# Reading a minibinder's interface with the Lar protein, one change at a time

Our target is the restriction alleviation protein Lar, from Actinomycetota: MAFAVARTWDEAQLYLELHPCPDCGSVDAPWEQALVQVDGDLASSYAAICPGCSAEREYLFGLPAHETPVRGWPTFGGPEPSEILDAGQWMDVADTAAAAVPTDPVEAGRVLAIAQAAVLEVIKFVPAGADAVPDDEFWTPQGQAVHAAEPGRFRLDRLLVTRDVYAELAGEISETGAS

We start from this 94-residue minibinder: SRRNRGEEDVLTPAQSRDLIRFFQDHLSVANRERLLELGAVVTYPILEGGIVRVDVPEENADEAREILEEFFRRFLEERGLPPAAVELLIKRRR

Here is the predicted structure of the unmutated complex.
């Protein structure tokens, strides 16, 4: 066995936020993190009692094989693609964040940082020398639906444009907040 | 029960989340592997700010403590927090 790796705390927290309680839909849970041993392997456990319905909830993630320099928020991972959210799910994260940029400059900056980081996560799924995210990098129903709605968005040249747009918007918000 | 911690010796909720993030993101691969070899289970209940629970075989408890104390000392020093703000509660498994 190997658990899918959560590369950083920020990635694990995003995963938990995207997976509401299956019994009642509650999102905010008082997660307790633990370093545990399962079948001779180290794993990161996130466990909570659902505040909405008292169901016991637990997720187990593998640990990254290499240390990732975490330099700020958000840092979802290093150069390797995500093992817990697929390319379409990462694009949906970016789309959702970009569609809901608040007017407060501090909050706008946080939301745009998520959108930018999520597009960079999608780009990690493009192999060296390839021109698009391969079809097999959409392994969830959610990710597959995002891909099917507009497959051309996952071409590398389109992703680089999206990256640059979000980087530019984030820069503009930083200048506005600083003044 | 073990020690009456003062107000300045207790992490705020934000500091407690920062502690968990620090453990998740900054524990070296070598130290993670060693803790696995020692049979240690390390738990951070969010509601007990600065309390870290360690369940480990008795014969390995001193080494697990040494690894974790040094690691959390780094967390505290980097943030200017008092040494008592993080407390390891070690359950020695027979």
């Amino acid at each position: 066995m190997a658990f899918a790796v959560a590369r950083t705390w920020d990635e694990a927290q995003l995963y938990l936020e995207l997976h509401p309680c299956p019994d009642c839909g509650s999102v905010d849970a008082p997660w307790e993190q633990a370093l545990v041993q399962v079948d001779g392997d180290l794993a990161s456990s996130y466990a909570a009692i659902c505040p909405g319905c008292s169901a016991e909830r637990e997720y187990l993630f593998g640990l990254p094989a290499h240390e990732t320099p975490v330099r700020g928020w958000p840092t979802f991972g290093g150069p390797e693609p995500s093992e817990i959210l697929d390319a379409g799910q990462w694009m949906d994260v970016a789309d959702t964040a970009a569609a809901a940029v608040p007017t407060d400059p501090v909050e706008a900056g946080r939301v745009l940082a998520i959108a930018q980081a999520a597009v960079l996560e999608v780009i990690k799924f493009v192999p060296a020398g390839a021109d698009a995210v391969p079809d097999d990098e959409f392994w969830t129903p959610q990710g597959q639906a995002v891909h099917a709605a507009e497959p051309g968005r996952f071409r590398l040249d389109r992703l680089l444009v999206t990256r640059d747009v979000y980087a530019e918007l984030a820069g503009e918000i930083s200048e506005t907040g600083a003044s | 029960s073990r020690r009456n911690r003062g107000e300045e010796d207790v992490l705020t909720p934000a500091q407690s989340r920062d502690l968990i993030r620090f453990f998740q993101d900054h524990l070296s691969v070598a130290n993670r592997e060693r803790l696995l070899e020692l049979g240690a289970v390390v738990t951070y209940p969010i509601l007990e700010g600065g309390i870290v629970r360690v369940d480990v075989p008795e014969e390995n408890a001193d080494e697990a403590r040494e690894i974790l104390e040094e690691f959390f000392r780094r967390f505290l020093e980097e943030r200017g927090l008092p040494p008592a703000a993080v407390e390891l509660l070690i359950k020695r498994r027979r």

Let's begin with the site. The binder's first strand pairs with the target's backbone at Gln33 and Leu35. Its second helix lies against target Trp9 and Asp10, and its third reaches target Gln37, Leu42 and the loop from Leu63 to Glu67.

The structures here are computed, so every effect on binding is a prediction rather than a measurement. Each variant makes one change to the best design so far, which we call the template, and is compared with it.

## 1. Tyr44 to Ile

Changing Tyr44 to Ile, in the binder's first strand, gives a large predicted gain. Tyrosine rests against target Gln33; isoleucine gives that up but keeps the backbone hydrogen bond to the same residue. Elsewhere, binder Arg17, Phe23 and Leu36 pick up contacts with target Trp9, Gln33 and Gln37, respectively. Perhaps a smaller, strand-favoring side chain lets the whole binder settle closer. We carry Ile44 forward.

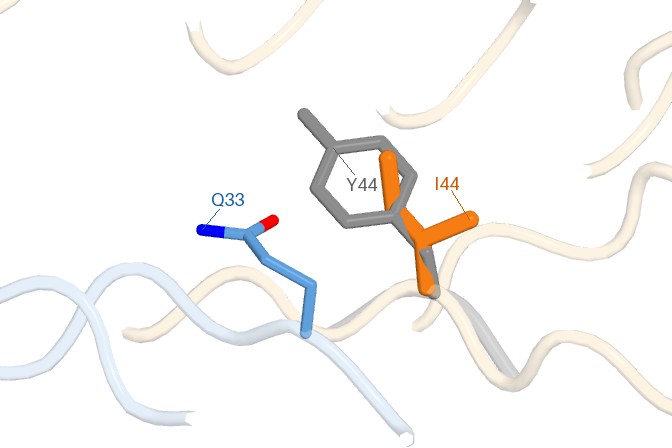
Binder Tyr44 to Ile beside target Gln33, with the old side chain in gray, the new one in orange and the target in blue. Each close-up shows one of several predicted models, with close polar atoms joined by dashes; the text follows the consensus of the predictions, so the two can differ.

## 2. Val29 to Ser

With Val29 to Ser, in the third helix, the binder is predicted to bind much more weakly. Valine lies against target His66 and Glu67, and its backbone hydrogen-bonds to Glu67. Serine trades all this for a hydrogen bond to the backbone of target Ala65, apparently a poor exchange. Valine stays.

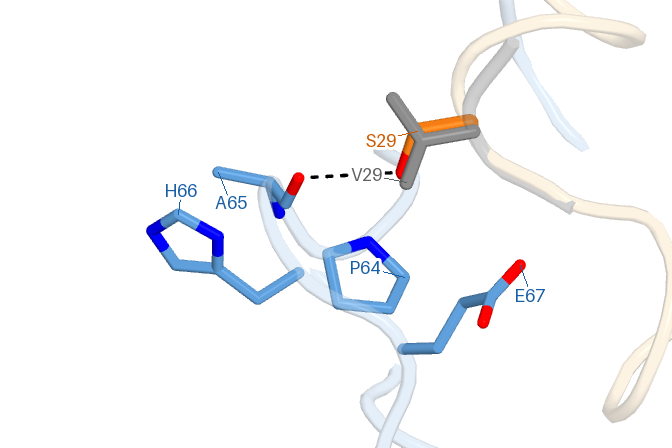
Binder Val29 to Ser, with target Pro64, Ala65, His66 and Glu67.

## 3. Gln24 to Leu

In the binder's second helix, Gln24 to Leu is predicted to be strongly deleterious. Both side chains touch target Trp9, but leucine cannot make glutamine's hydrogen bonds to target Ser44 and Tyr46. Binder Phe23 also loses touch with target Gln33. A branched, nonpolar group may fit badly beside those hydroxyls, and the template keeps glutamine.

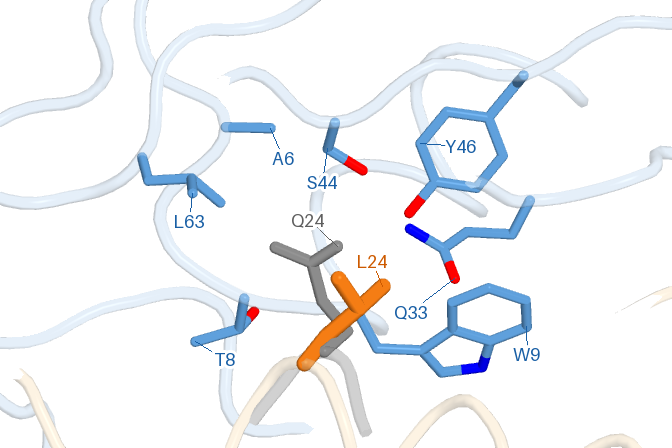
Binder Gln24 to Leu, among target residues including Trp9, Ser44 and Tyr46.

## 4. Val29 to Lys

Back on the third helix, Val29 to Lys is far inferior by the score. The backbone hydrogen bond to target Glu67 survives, but the packing against target His66 and Glu67 goes. A long, flexible, charged chain seems a poor substitute for valine's compact surface, so we leave this change behind.

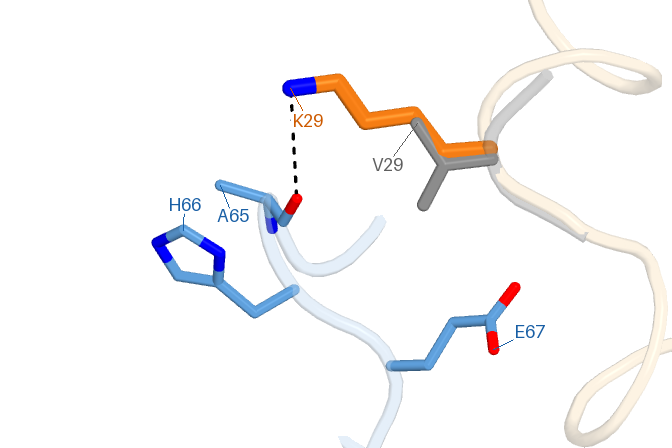
Binder Val29 to Lys, near target Ala65, His66 and Glu67.

## 5. Leu36 to Gly

Further along that helix, the Leu36 to Gly variant is predicted to bind more tightly. Leucine sits against target Gln37, Gly40 and Leu42, with a backbone hydrogen bond to Gln37, whereas glycine only grazes Gln37 and Leu42. Notice, though, that the binder's own Leu35 now meets the target's Leu35. Removing bulk may let the neighboring residue approach. Gly36 joins the template.

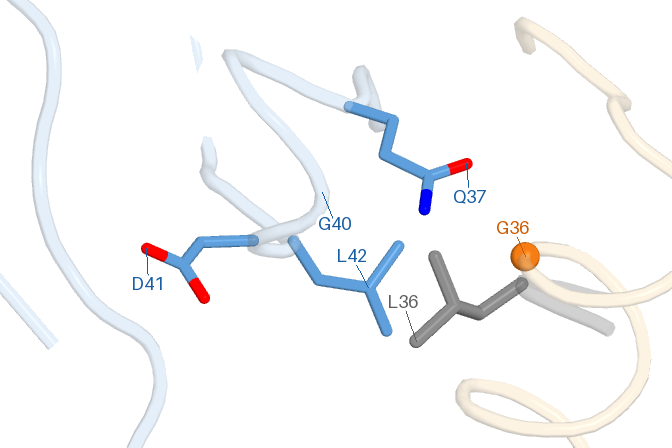
Binder Leu36 to Gly, with target Gln37, Gly40, Asp41 and Leu42.

## 6. Val29 to Met

Changing binder Val29 to Met brings a predicted loss. In this template, valine's only contact is its backbone hydrogen bond to target Glu67. Methionine keeps that and adds packing along target Ala65, His66 and Glu67, while binder Arg32 parts from target Leu42. The larger side chain may gain locally at its neighbor's expense. We keep valine.

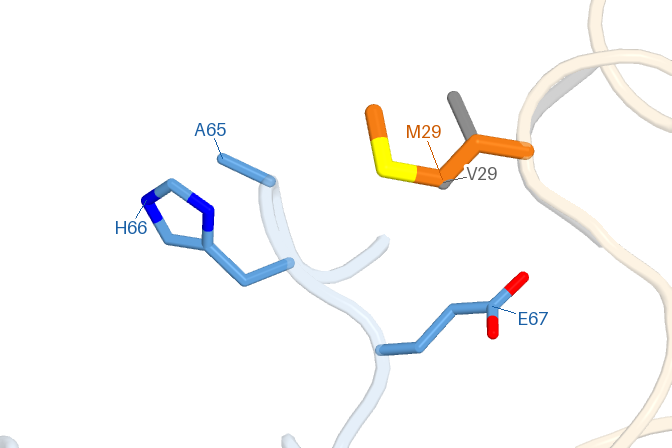
Binder Val29 to Met, alongside target Ala65, His66 and Glu67.

## 7. Phe23 to His

Phe23 to His, in the binder's second helix, is predicted to be neutral. Phenylalanine leans on target Gln33 and Leu35. Histidine instead hydrogen-bonds to Gln33, while binder Gln24 loses its own bond to that residue. The gains and losses plausibly cancel, and Phe23 remains.

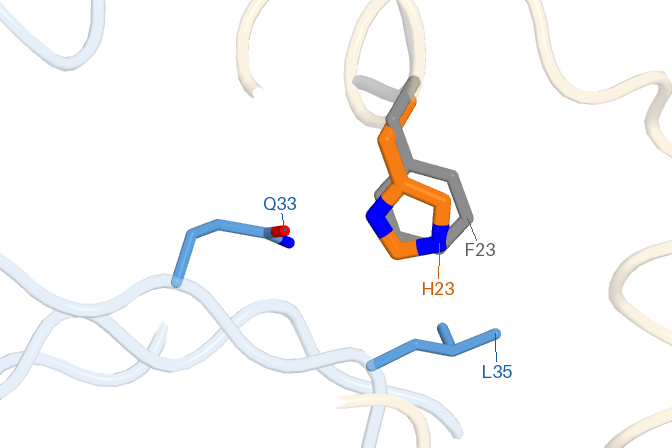
Binder Phe23 to His, with target Gln33 and Leu35.

## 8. Val42 to Leu

In the binder's first strand, Val42 to Leu gives a large predicted loss. Valine pairs backbone to backbone with target Leu35. With leucine, the binder cannot be placed reliably, so we have no new contacts to explain the result. One possibility is that valine, branched close to the backbone, supports the strand better. The template is unchanged.

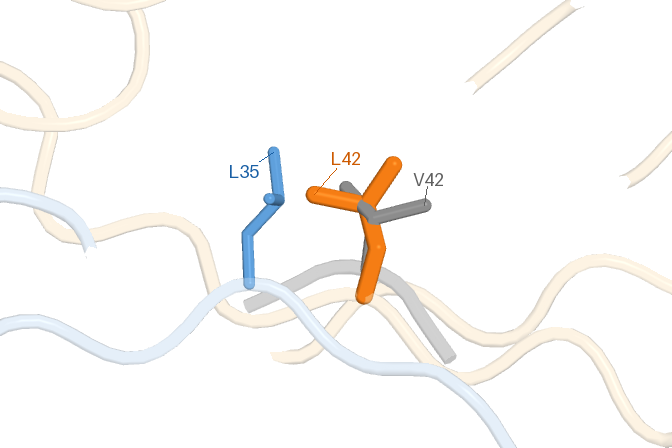
Binder Val42 to Leu, with target Leu35.

## 9. Arg21 to Thr

The Arg21 to Thr variant, altered in the second helix, is predicted to bind far worse. Arginine lies against target Trp9, forms a salt bridge with Asp10 and hydrogen-bonds to the backbone of Gly72. Threonine, short and uncharged, makes no lasting contact, and binder Arg17 and Leu35 lose their packing too. Reach and positive charge probably both matter, and arginine stays.

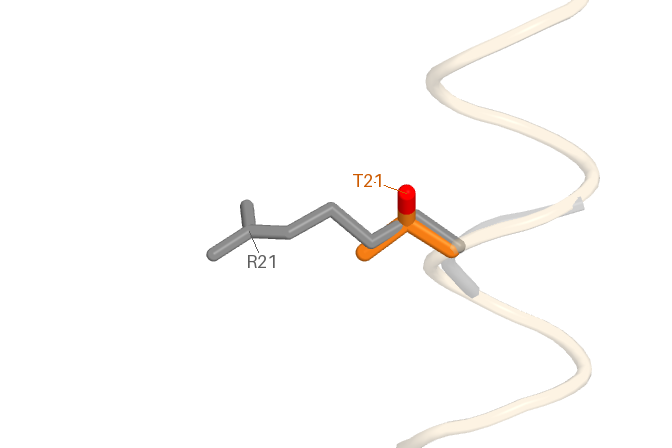
Binder Arg21 to Thr, with the old binder laid onto the new pose and no target residue close enough to draw.

## 10. Arg17 to Lys

One helical turn earlier, Arg17 to Lys is about level by the score. Arginine rests on target Trp9, while lysine only brushes it. That suggests this particular contact contributes little. We retain Arg17.

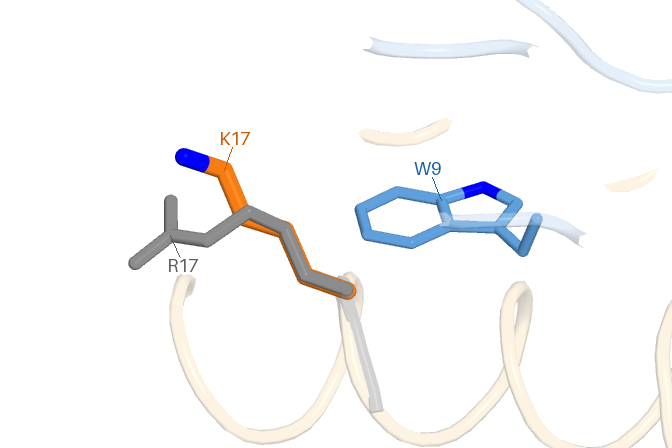
Binder Arg17 to Lys, near target Trp9.

## 11. Gly36 to Ile

Changing binder Gly36 to Ile is predicted to be strongly deleterious. Where glycine hardly meets the target, isoleucine presses against target Leu35, Gln37 and Leu42. But the contact between the two Leu35 residues disappears, as does binder Gln24's hydrogen bond to target Gln33. As with leucine, bulk here may prop the helix away from the surface. Glycine stays.

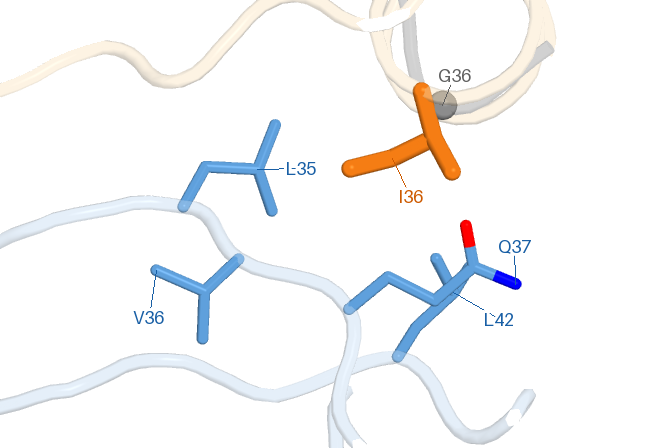
Binder Gly36 to Ile, with target Leu35, Val36, Gln37 and Leu42.

## 12. Ile20 to Gln

Ile20 to Gln, in the binder's second helix, is predicted to be beneficial. Glutamine preserves isoleucine's packing against target Trp9 and Gln33. It adds hydrogen bonds to Trp9 and to the backbone of target Trp31, while its own backbone bonds to Gln33. This spot seems to reward a side chain that both packs and satisfies polar groups.

Elsewhere, binder Gln24 meets target Thr8 and binder Pro45 meets target Glu32. There are possible costs, since binder Glu48 nears the similarly charged Glu32 and binder Phe23 leaves target Gln33. We carry Gln20 forward.

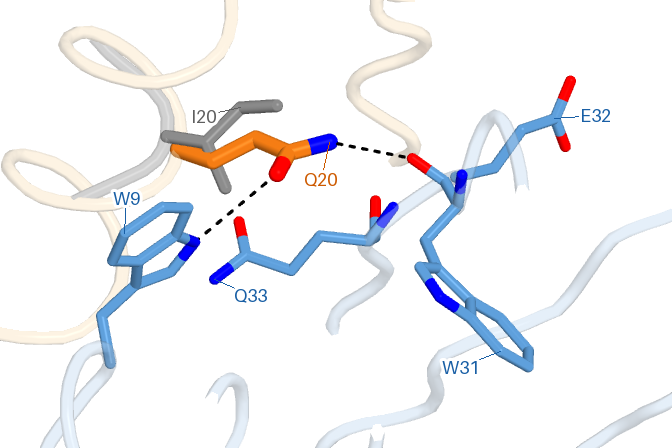
Binder Ile20 to Gln, with target Trp9, Trp31, Glu32 and Gln33.

## 13. Gln24 to Met

With Gln24 to Met, the binder is predicted to bind about as well as the template. Methionine loses the hydrogen bonds to target Ser44 and Tyr46, keeps touching target Thr8 and Trp9, and reaches target Leu63. Binder Asp25 also moves near the negative charge of target Asp10.

So those hydrogen bonds appear replaceable. Flexible methionine may compensate with packing that leucine cannot reach, although the two are tested on different templates. Gln24 remains.

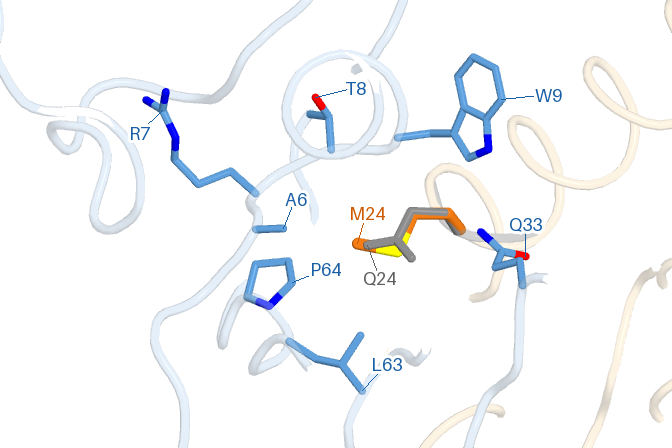
Binder Gln24 to Met, among target residues including Thr8, Trp9 and Leu63.

## 14. Gly39 to Asn

In the loop before the binder's first strand, Gly39 to Asn is predicted to be neutral. Either residue merely skims target Gln37, so the added amide seems to find no useful partner. We keep glycine.

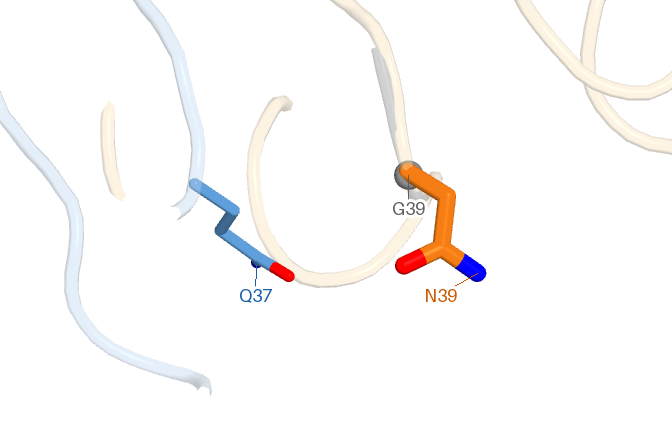
Binder Gly39 to Asn, near target Gln37.

## 15. Thr43 to Val

Thr43 to Val, within that strand, brings no clear predicted gain or loss. These similarly shaped side chains both sit against target Glu32 and Ala34, which suggests that threonine's hydroxyl matters little. Thr43 stays.

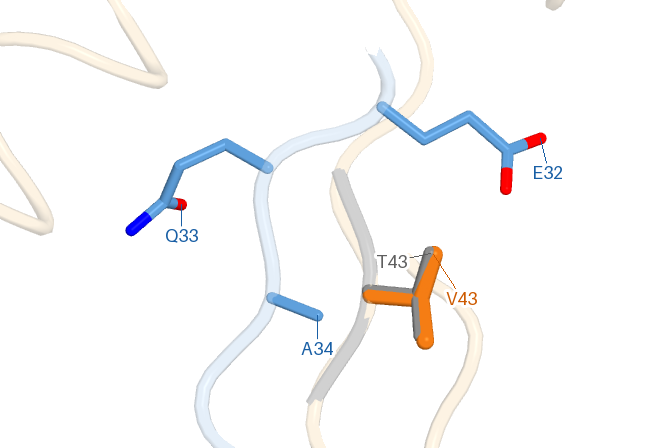
Binder Thr43 to Val, with target Glu32, Gln33 and Ala34.

## What this target asks of a binder

The best design is variant 12, which combines Tyr44 to Ile, Leu36 to Gly and Ile20 to Gln. It is far superior to the start by the score, and its interface is modelled with confidence.

Here is its sequence: SRRNRGEEDVLTPAQSRDLQRFFQDHLSVANRERLGELGAVVTIPILEGGIVRVDVPEENADEAREILEEFFRRFLEERGLPPAAVELLIKRRR

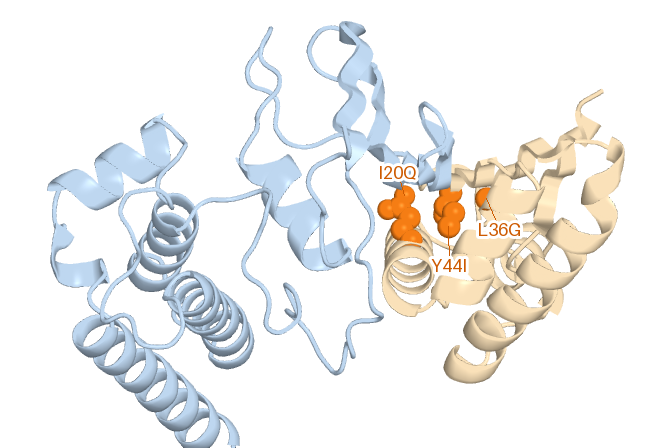
The whole final complex, with the target in pale blue, the binder in pale orange and the side chains that differ from the start as orange spheres.

Around target Trp9, the predictions favor long side chains that combine packing with polar bonds. Binder Arg21 reaches target Asp10 and Gly72, and binder Gln20 bonds to target Trp9 and Trp31. Binder position 24 accepts glutamine or methionine.

Along target Gln33 to Leu35, they favor a paired binder strand with compact, beta-branched residues: Val42, threonine or valine at 43, and Ile44. On the binder's third helix, they favor valine at 29 and glycine at 36. Binder positions 17, 23 and 39 each tolerate the one alternative tried.

They argue against shortening binder Arg21 to threonine, and against leucine at 24 or 42, tyrosine at 44, bulk at 36, and serine, lysine or methionine at 29. A side chain that touches more of the target can still weaken predicted binding, so always look at what happens to its neighbors.